Residue replacements in a minibinder against a YbgC/YbaW acyl-CoA thioester hydrolase

The target, a YbgC/YbaW family acyl-CoA thioester hydrolase from Bacteroidales: MKELEDVCCVQVRFSEIDSMRRVWHGTYLTYFEDGRESFGRHYPGIGYADMQRAGIYAPVYEVKVRYYAPLFINDKVEIHTHYVYKLGARLDYTYQVYRDSDHTLCAEGSTIQLFIDPQGNLMTELPAYYQAWQQKYLMLDE

The 72-residue starting binder: GDDEIDKEEIIEYDGMKISIRKFREGGNPGLIITFRNIDDSAFPPDFVERMETDPKLRRIFSRAVSAVLRSS

Backbone model:
């Protein structure tokens, strides 16, 4: 199975800085979201528009993050996003967040998204659009 | 450093229930955050988008994160 990954860069914004001139801890959730959006452009068919068309949404159920080093106002942030295959109706990613200037690993994390049908119930079966995306990119018959 | 979960903060806000737990791995602090409806029956709308557009939620969340990271 091929590893599906994406790399994108973002600029630290003034609104992301706490009173100690560091990127505050919650901003990393936004970086993970930026990574997922970039990943979806790299591997089309699993994005928000595809979910809307199906009448399905995939809220984040769990975020896990570890902090190794701070980011500051003038830093560029390099976000690495990796798709993680799991059996079932779930969408899993892992992330590494680097300071671009010196390649310091600043944080690592993961997200799990679950799928909600139009009735508001948790889906136990793989959404058809996600199954189609998996068939296109993962070559699961290997 | 050990893998352990030492404190949980729970936020109930606008129909959302947010659990924030600290853990440590190799001496580095981390968070595990889970998102539910307040009655656990369905999942809330996209939390990150709400946080970006709701300053009160951002402030409540920030205080909870700080409290969790200061624990033990």

The site lay along the target strand running from Tyr61 to Tyr67, with which the binder's third strand paired through backbone hydrogen bonds. Beside it, the binder's two helices covered target Trp24 and the helix bearing His25, Leu29, Thr30 and Glu33, while a binder loop reached target Pro59 and Ile116. All the structures and effects described here came from computational prediction, and none was measured.

1. The first mutant was Leu31Phe/Asp46Tyr. Binder Leu31 paired with target Val65 and packed against it and Tyr67, while Asp46 sat near the like-charged target Glu33. This was likely a poorer binder than the starting design, which remained the running best. Phe31 kept its contacts and reached target His25, but Tyr46 only grazed the surface, and binder Val48 lost target Glu33. Two bulky rings may have been hard to accommodate.

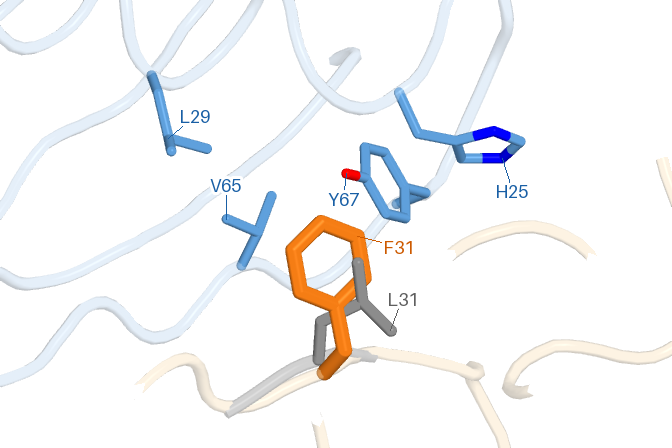
Leu31Phe, with the old side chain in gray, the new one in orange, and target His25, Leu29, Val65 and Tyr67 in blue. In every panel, a dashed line is a polar contact in that particular model; the text follows the consensus of the predictions, so the two can differ.

2. In Phe43His/Glu52Lys, the outgoing loop phenylalanine had rested on target Pro59, Tyr61 and Ile116, and the glutamate of the first helix had faced target Glu33. The mutant was predicted to bind more avidly than the running best, and both replacements were kept. Lys52 formed a salt bridge with target Glu33, whereas His43 retained only target Ile116. Turning repulsion into attraction was the plausible explanation, although neither replacement was tested alone.

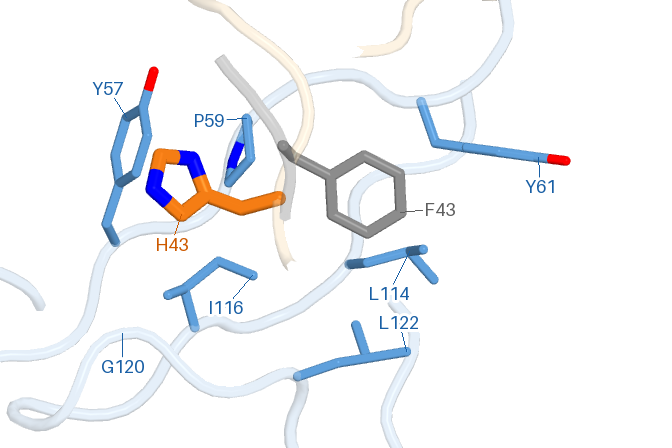
Phe43His among target residues including Pro59, Tyr61 and Ile116.

3. Asn28Ala/Phe35Ile altered both ends of the pairing strand. Asn28 had touched target Arg66 and Tyr68, and Phe35 had packed on target Val60 and Val63 while pairing with Tyr61. In the prediction it looked neither better nor worse than the running best, and it was not retained. Ala28 added a backbone hydrogen bond to target Arg66. Ile35 lost target Val63 but kept the rest, suggesting that a smaller hydrophobic residue could serve here.

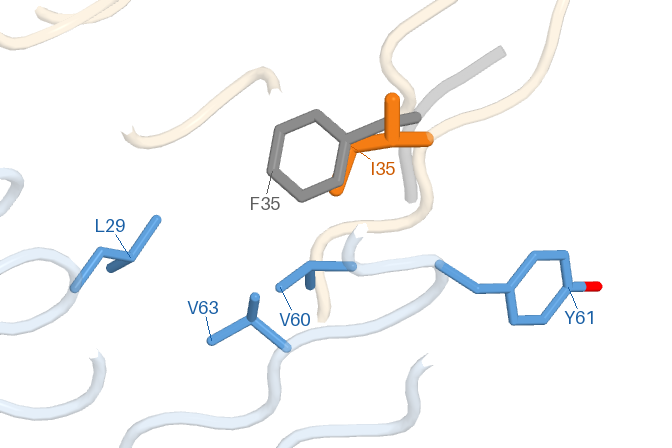
Phe35Ile beside target Leu29, Val60, Tyr61 and Val63.

4. Phe47Pro/Met51Ile changed the first helix, where Phe47 had leaned on target Leu29 and Met51 on target Trp24. The pair likely gave a better binder and became part of the running best. Pro47 settled on target Pro59 and Val60, and binder Pro44 gained packing and a backbone hydrogen bond with target Tyr57. Ile51 made no steady contact. Proline suits the first turn of a helix and may have steadied the preceding loop against the target.

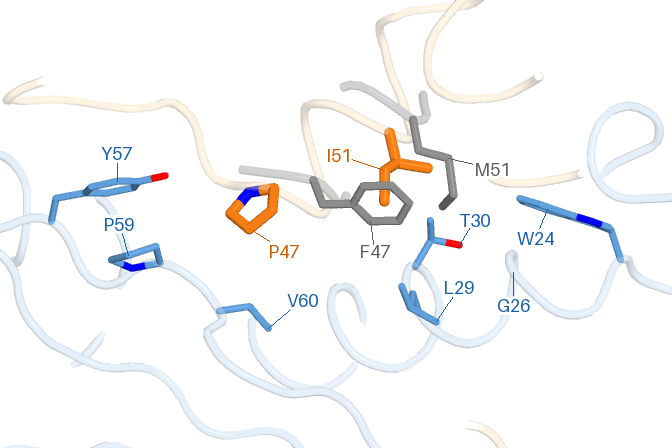
Phe47Pro/Met51Ile with nearby target residues, including Trp24, Leu29, Pro59 and Val60.

5. Leu31Phe/Arg58Met replaced the strand leucine lying on target Val65 and Tyr67, along with the second-helix arginine lying on target Trp24. Predicted binding was far less avid than for the running best. Both new residues kept those partners, and Phe31 added target Leu29, but binder Pro44 and Pro45 lost their hold on target Tyr57. Methionine also cannot offer tryptophan a cation–π interaction, which may have mattered, though Phe31 had now appeared in two poorer mutants.

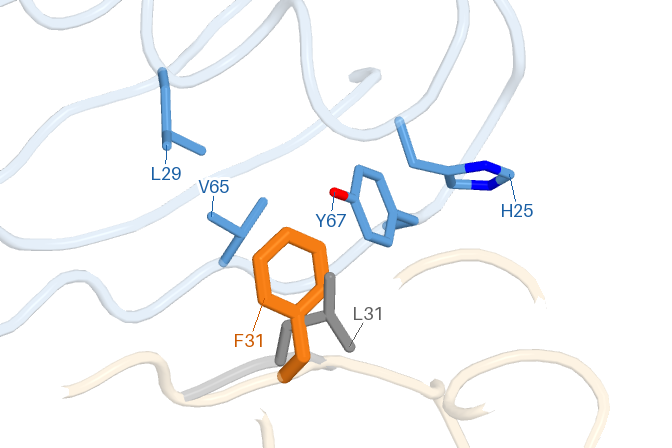
Leu31Phe surrounded by target His25, Leu29, Val65 and Tyr67.

6. Ile33Phe/Val48Ala involved two residues that shared target Leu29. Ile33 also paired with target Val63, and Val48 also touched target Val60. The variant looked, by computation, like a worse binder than the running best. Phe33 added packing on target Val63, but Ala48 no longer reached Val60, and binder Asp46 lost its hydrogen bond to that residue's backbone. Shifting bulk from helix to strand may have unsettled the neighboring loop.

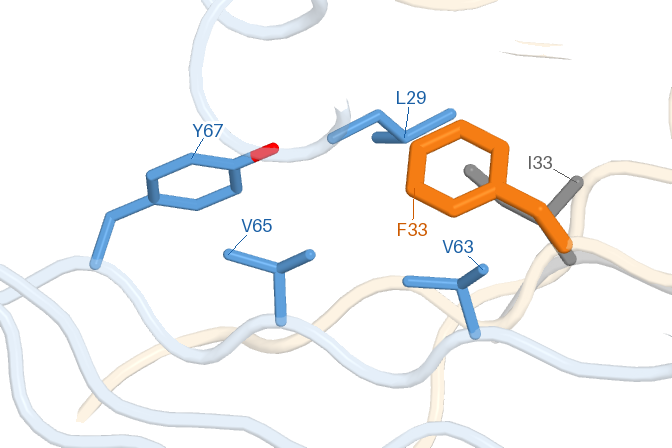
Ile33Phe near target Leu29, Val63, Val65 and Tyr67.

7. Next came Asn28Leu/Leu69Asn, in which the original asparagine had touched target Tyr68 and the leucine target His25. It was likely a poorer binder than the running best. Leu28 found no new partner, Asn69 had no steady contact, and binder Asp46 let go of target Tyr57 and Val60. Asparagine is unfavorable within helices, so it may have weakened the second helix itself.

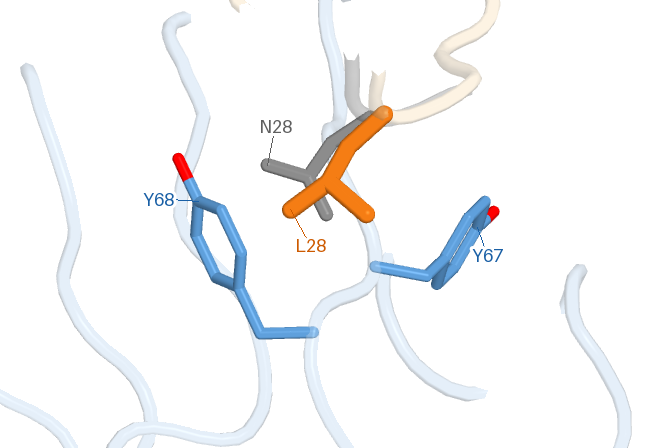
Asn28Leu next to target Tyr67 and Tyr68.

8. Before the Pro29Gly/Val65Leu replacements, binder Pro29 made a backbone hydrogen bond with target Tyr67, and binder Val65 just brushed target His25. The mutant was expected to bind less avidly than the running best. Leu65 packed on target His25, but Gly29 lost contact and the strand slid by two residues, pairing binder Leu31 with target Tyr67 and Ile33 with target Val65. The flexibility of glycine may have been costly.

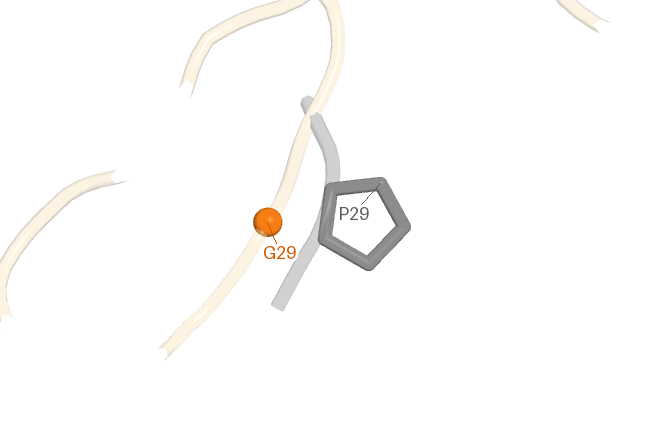
Pro29Gly, with the old binder laid onto the new pose and no target residue close enough to draw.

9. Glu25Ile/Ile32Tyr took away a glutamate that formed a salt bridge with target Arg66 and an isoleucine that lay across target Glu62 and Lys64. Its predicted binding looked no better or worse than that of the running best, which stood. The strand slid in the same way, placing Tyr32 on target Lys64 and Arg66, while Ile25 met target Tyr68. The new packing perhaps offset the lost salt bridge.

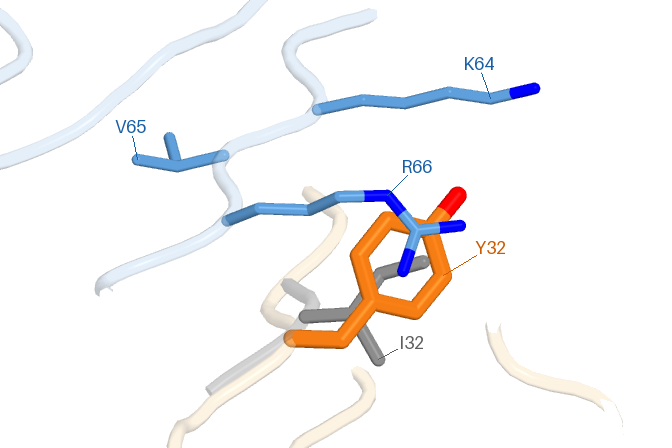
Ile32Tyr beside target Lys64, Val65 and Arg66, with the old binder laid onto the new pose.

10. Ala42Leu/Val65Tyr enlarged two binder residues in marginal contact, Ala42 with target Ile116 and Gly120, and Val65 with target His25. The result was likely a poorer binder than the running best. Leu42 reached target Gly120 and Tyr65 packed on target His25 and Tyr67, but binder Leu31 lost target Tyr67 and Ile33 lost target Leu29. The added bulk seemed to displace existing packing.

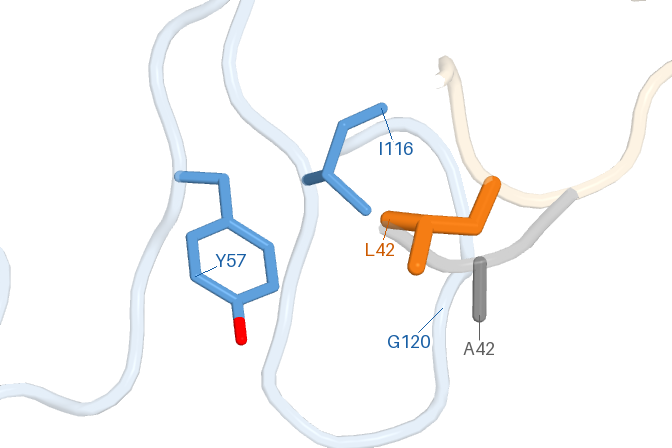
Ala42Leu near target Tyr57, Ile116 and Gly120, with the old binder laid onto the new pose.

11. In Ile32Leu/Asp46Ile, Ile32 had covered target Glu62 and Lys64. Asp46, though near target Glu33, had hydrogen-bonded to target Tyr57 and the backbone of Val60. The mutant was predicted to bind far less avidly than the running best. Leu32 kept both partners, but Ile46 had none, and binder Pro47 came away from target Pro59 and Val60. I suspect the aspartate had anchored this loop, since an isoleucine side chain cannot accept a hydrogen bond.

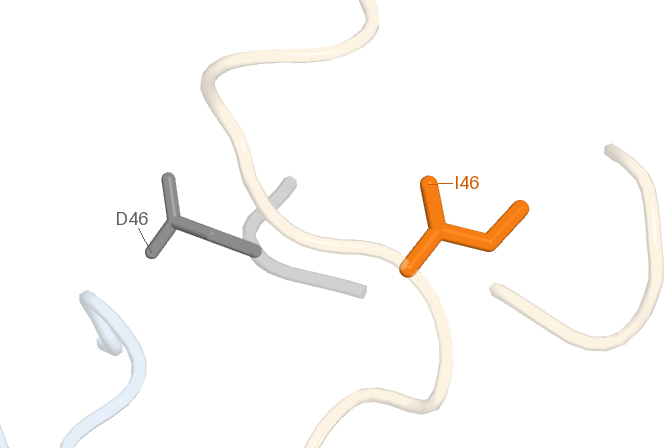
Asp46Ile, with the old binder laid onto the new pose and no target residue near enough to show.

12. Phe35Asp/Glu49Arg replaced the ring packed on target Val60 and a glutamate close to target Glu33 and Glu37. The modelled variant looked like a worse binder than the running best. Asp35 kept only its backbone pairing with target Tyr61, and Arg49 skimmed target Glu33 without forming a salt bridge. A carboxylate in a hydrophobic patch probably cost more than the relief of repulsion returned.

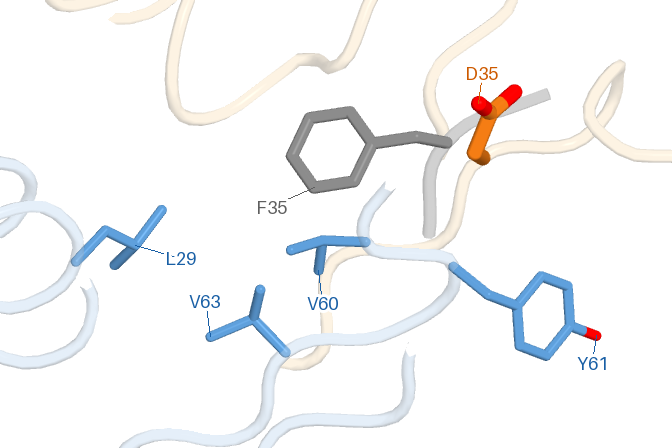
Phe35Asp facing target Leu29, Val60, Tyr61 and Val63.

13. Val48Tyr/Phe61Ile changed one residue in each helix. Val48 had contacted target Leu29 and Val60, and Phe61 target Trp24 and Leu29. This was likely a poorer binder than the running best. Tyr48 additionally reached target Glu33 and hydrogen-bonded to target Arg36, while Ile61 lost target Leu29 and the strand slid again. With alanine also present in a poorer mutant, position 48 may favor a medium-sized side chain.

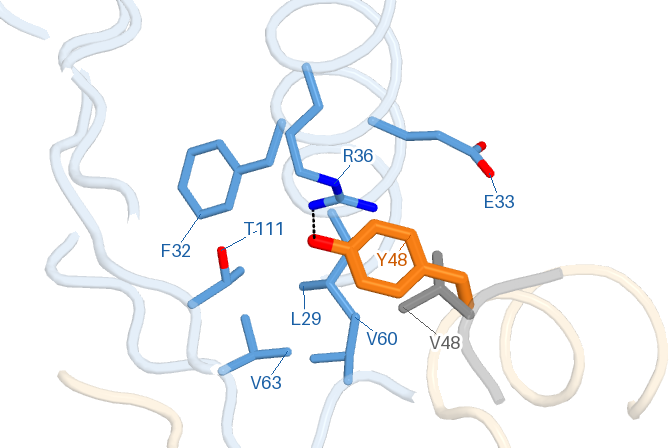
Val48Tyr among target residues including Leu29, Glu33, Arg36 and Val60.

14. Gly30Ala/Ala42Met enlarged a glycine that grazed target Val65, Arg66 and Tyr67 and the alanine near target Ile116 and Gly120. Binding was computed to be less avid than for the running best. Ala30 packed on target Arg66 and Met42 on target Gly120, but binder Pro44 and Asp46 lost hydrogen bonds to target Tyr57 and Val60. Like leucine, methionine at 42 may have pushed the loop out of place.

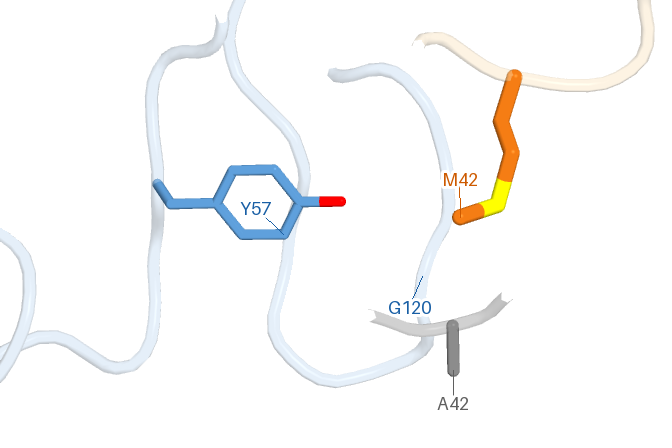
Ala42Met near target Tyr57 and Gly120, with the old binder laid onto the new pose.

15. Phe23Met/Leu69Met put methionine in place of the phenylalanine on target Arg66 and the leucine on target His25. The prediction looked neither better nor worse than the running best, so neither replacement was kept. The methionines made no steady contacts, and the strand again slid to pair binder Leu31 with target Tyr67. Both original contacts therefore seemed dispensable, at least in the shifted pose.

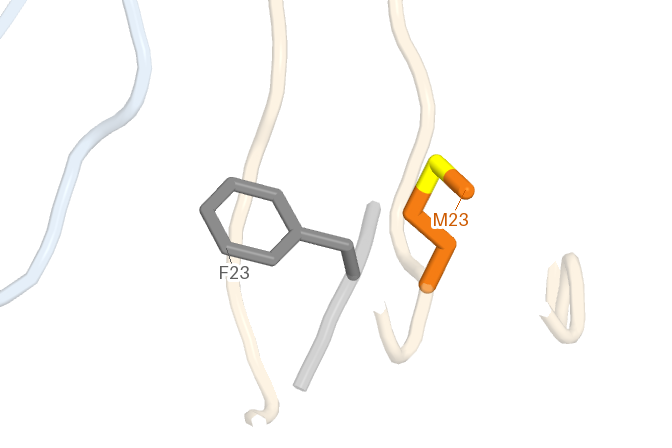
Phe23Met, with the old binder laid onto the new pose and no target residue within drawing range.

16. Asn28Leu/Ile32Thr revisited the asparagine on target Tyr68 and the isoleucine on target Glu62 and Lys64. It was likely a poorer binder than the running best. Both new side chains kept those contacts and Leu28 added target Arg66, so local packing did not explain the result. As in the other Asn28Leu mutant, binder Asp46 lost target Tyr57 and Val60.

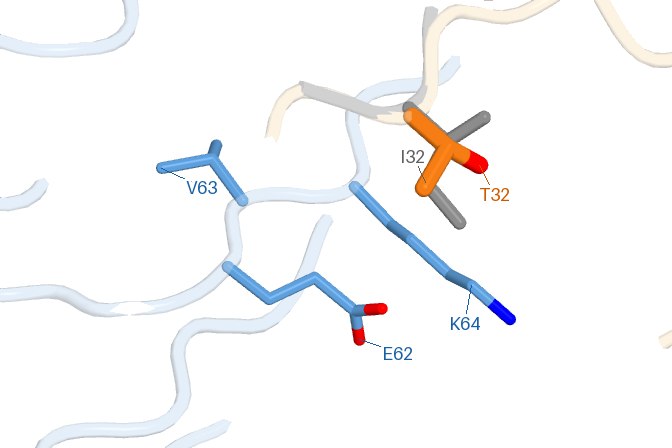
Ile32Thr opposite target Glu62, Val63 and Lys64.

17. Gly30Gln/Ile32Val replaced the glycine skimming target Val65 to Tyr67 and, again, the isoleucine over target Glu62 and Lys64. The mutant was predicted to bind more avidly and became the running best. The strand slid by two residues, with Val32 on target Lys64 and Arg66, Ile33 packing on target Tyr67, and Gln30 scarcely in contact. Poorer mutants had slid too, so the shift alone was insufficient. Both new residues favor strand conformations more than their predecessors and may have stabilized this pairing.

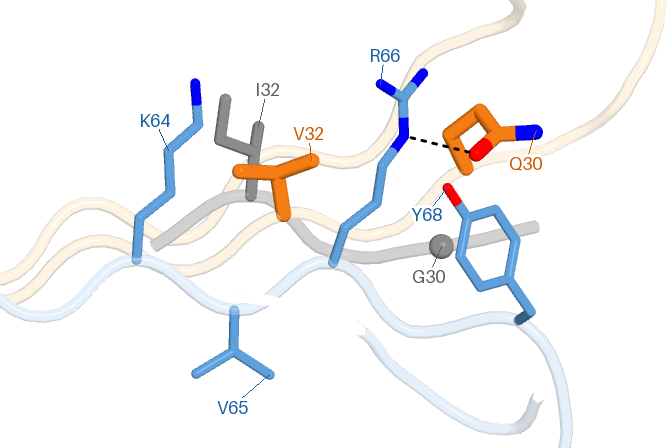
Gly30Gln/Ile32Val beside target Lys64, Val65, Arg66 and Tyr68, with the old binder laid onto the new pose.

18. Gln30Glu/Thr34His changed two lightly engaged strand residues, Gln30 near target Arg66 and Tyr68, and Thr34 near target Glu62 to Lys64. The variant's predicted binding looked equal to that of the running best, and it was set aside. Glu30 formed a salt bridge with target Arg66 and His34 hydrogen-bonded to target Glu62, but binder Arg36 lost its salt bridge to that glutamate. These polar exchanges apparently balanced out.

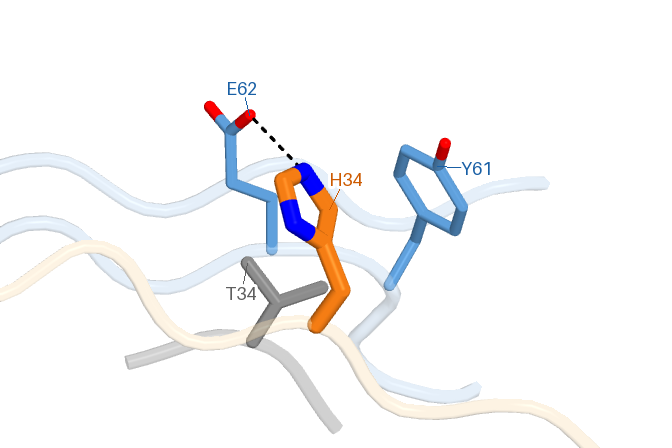
Thr34His beside target Tyr61 and Glu62, with the old binder laid onto the new pose.

19. In Phe35Ala/Arg58Ile, Phe35 had by now been packing on target Leu29 and Val63, and Arg58 on target Trp24. This was likely a far poorer binder than the running best. Ala35 kept only its backbone pairing with target Val63, presumably leaving a cavity. Ile58 still touched target Trp24 but, like methionine earlier, lacked the positive charge. Either loss could have contributed.

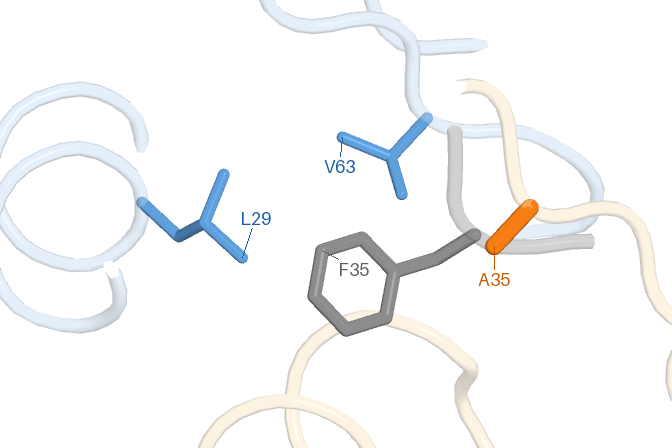
Phe35Ala facing target Leu29 and Val63.

The best design overall was mutant 17, which carried Gly30Gln/Ile32Val/Phe43His/Phe47Pro/Met51Ile/Glu52Lys. Its interface was modelled with confidence, and it was predicted to bind far better than the starting design.

Its sequence: GDDEIDKEEIIEYDGMKISIRKFREGGNPQLVITFRNIDDSAHPPDPVERIKTDPKLRRIFSRAVSAVLRSS

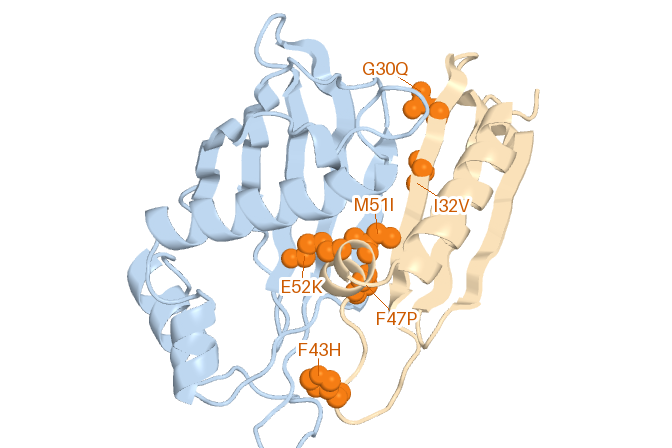
The final complex, with the target in pale blue, the binder in pale orange, and side chains that differ from the start as orange spheres.

The predictions favored a binder that extended the target's sheet, with binder residues 31, 33, 35 and 37 pairing with target Tyr67, Val65, Val63 and Tyr61. Hydrophobic side chains suited the first three positions, notably leucine at 31 and a substantial one at 35. Val32 lay across target Lys64 and Arg66, flanked by salt bridges from binder Glu25 to target Arg66 and from binder Arg36 to target Glu62.

Beside the sheet, they favored a small residue at binder position 42, and Asp46, Pro47 and Val48 gathered around target Val60, with the aspartate accepting a backbone hydrogen bond. Binder Lys52 complemented target Glu33, while binder Ile51, Arg58, Phe61, Ser62 and Val65 covered target Trp24 and His25.

The changes to avoid appeared to be alanine or aspartate at binder position 35, hydrophobic replacements for Asp46 or Arg58, leucine at 28, and extra bulk at 31, 42, 48 or 65. Every replacement was tested with a partner, so these preferences remain inferences, but a new contact was rarely predicted to help when it came at the expense of the loop's hold on the target.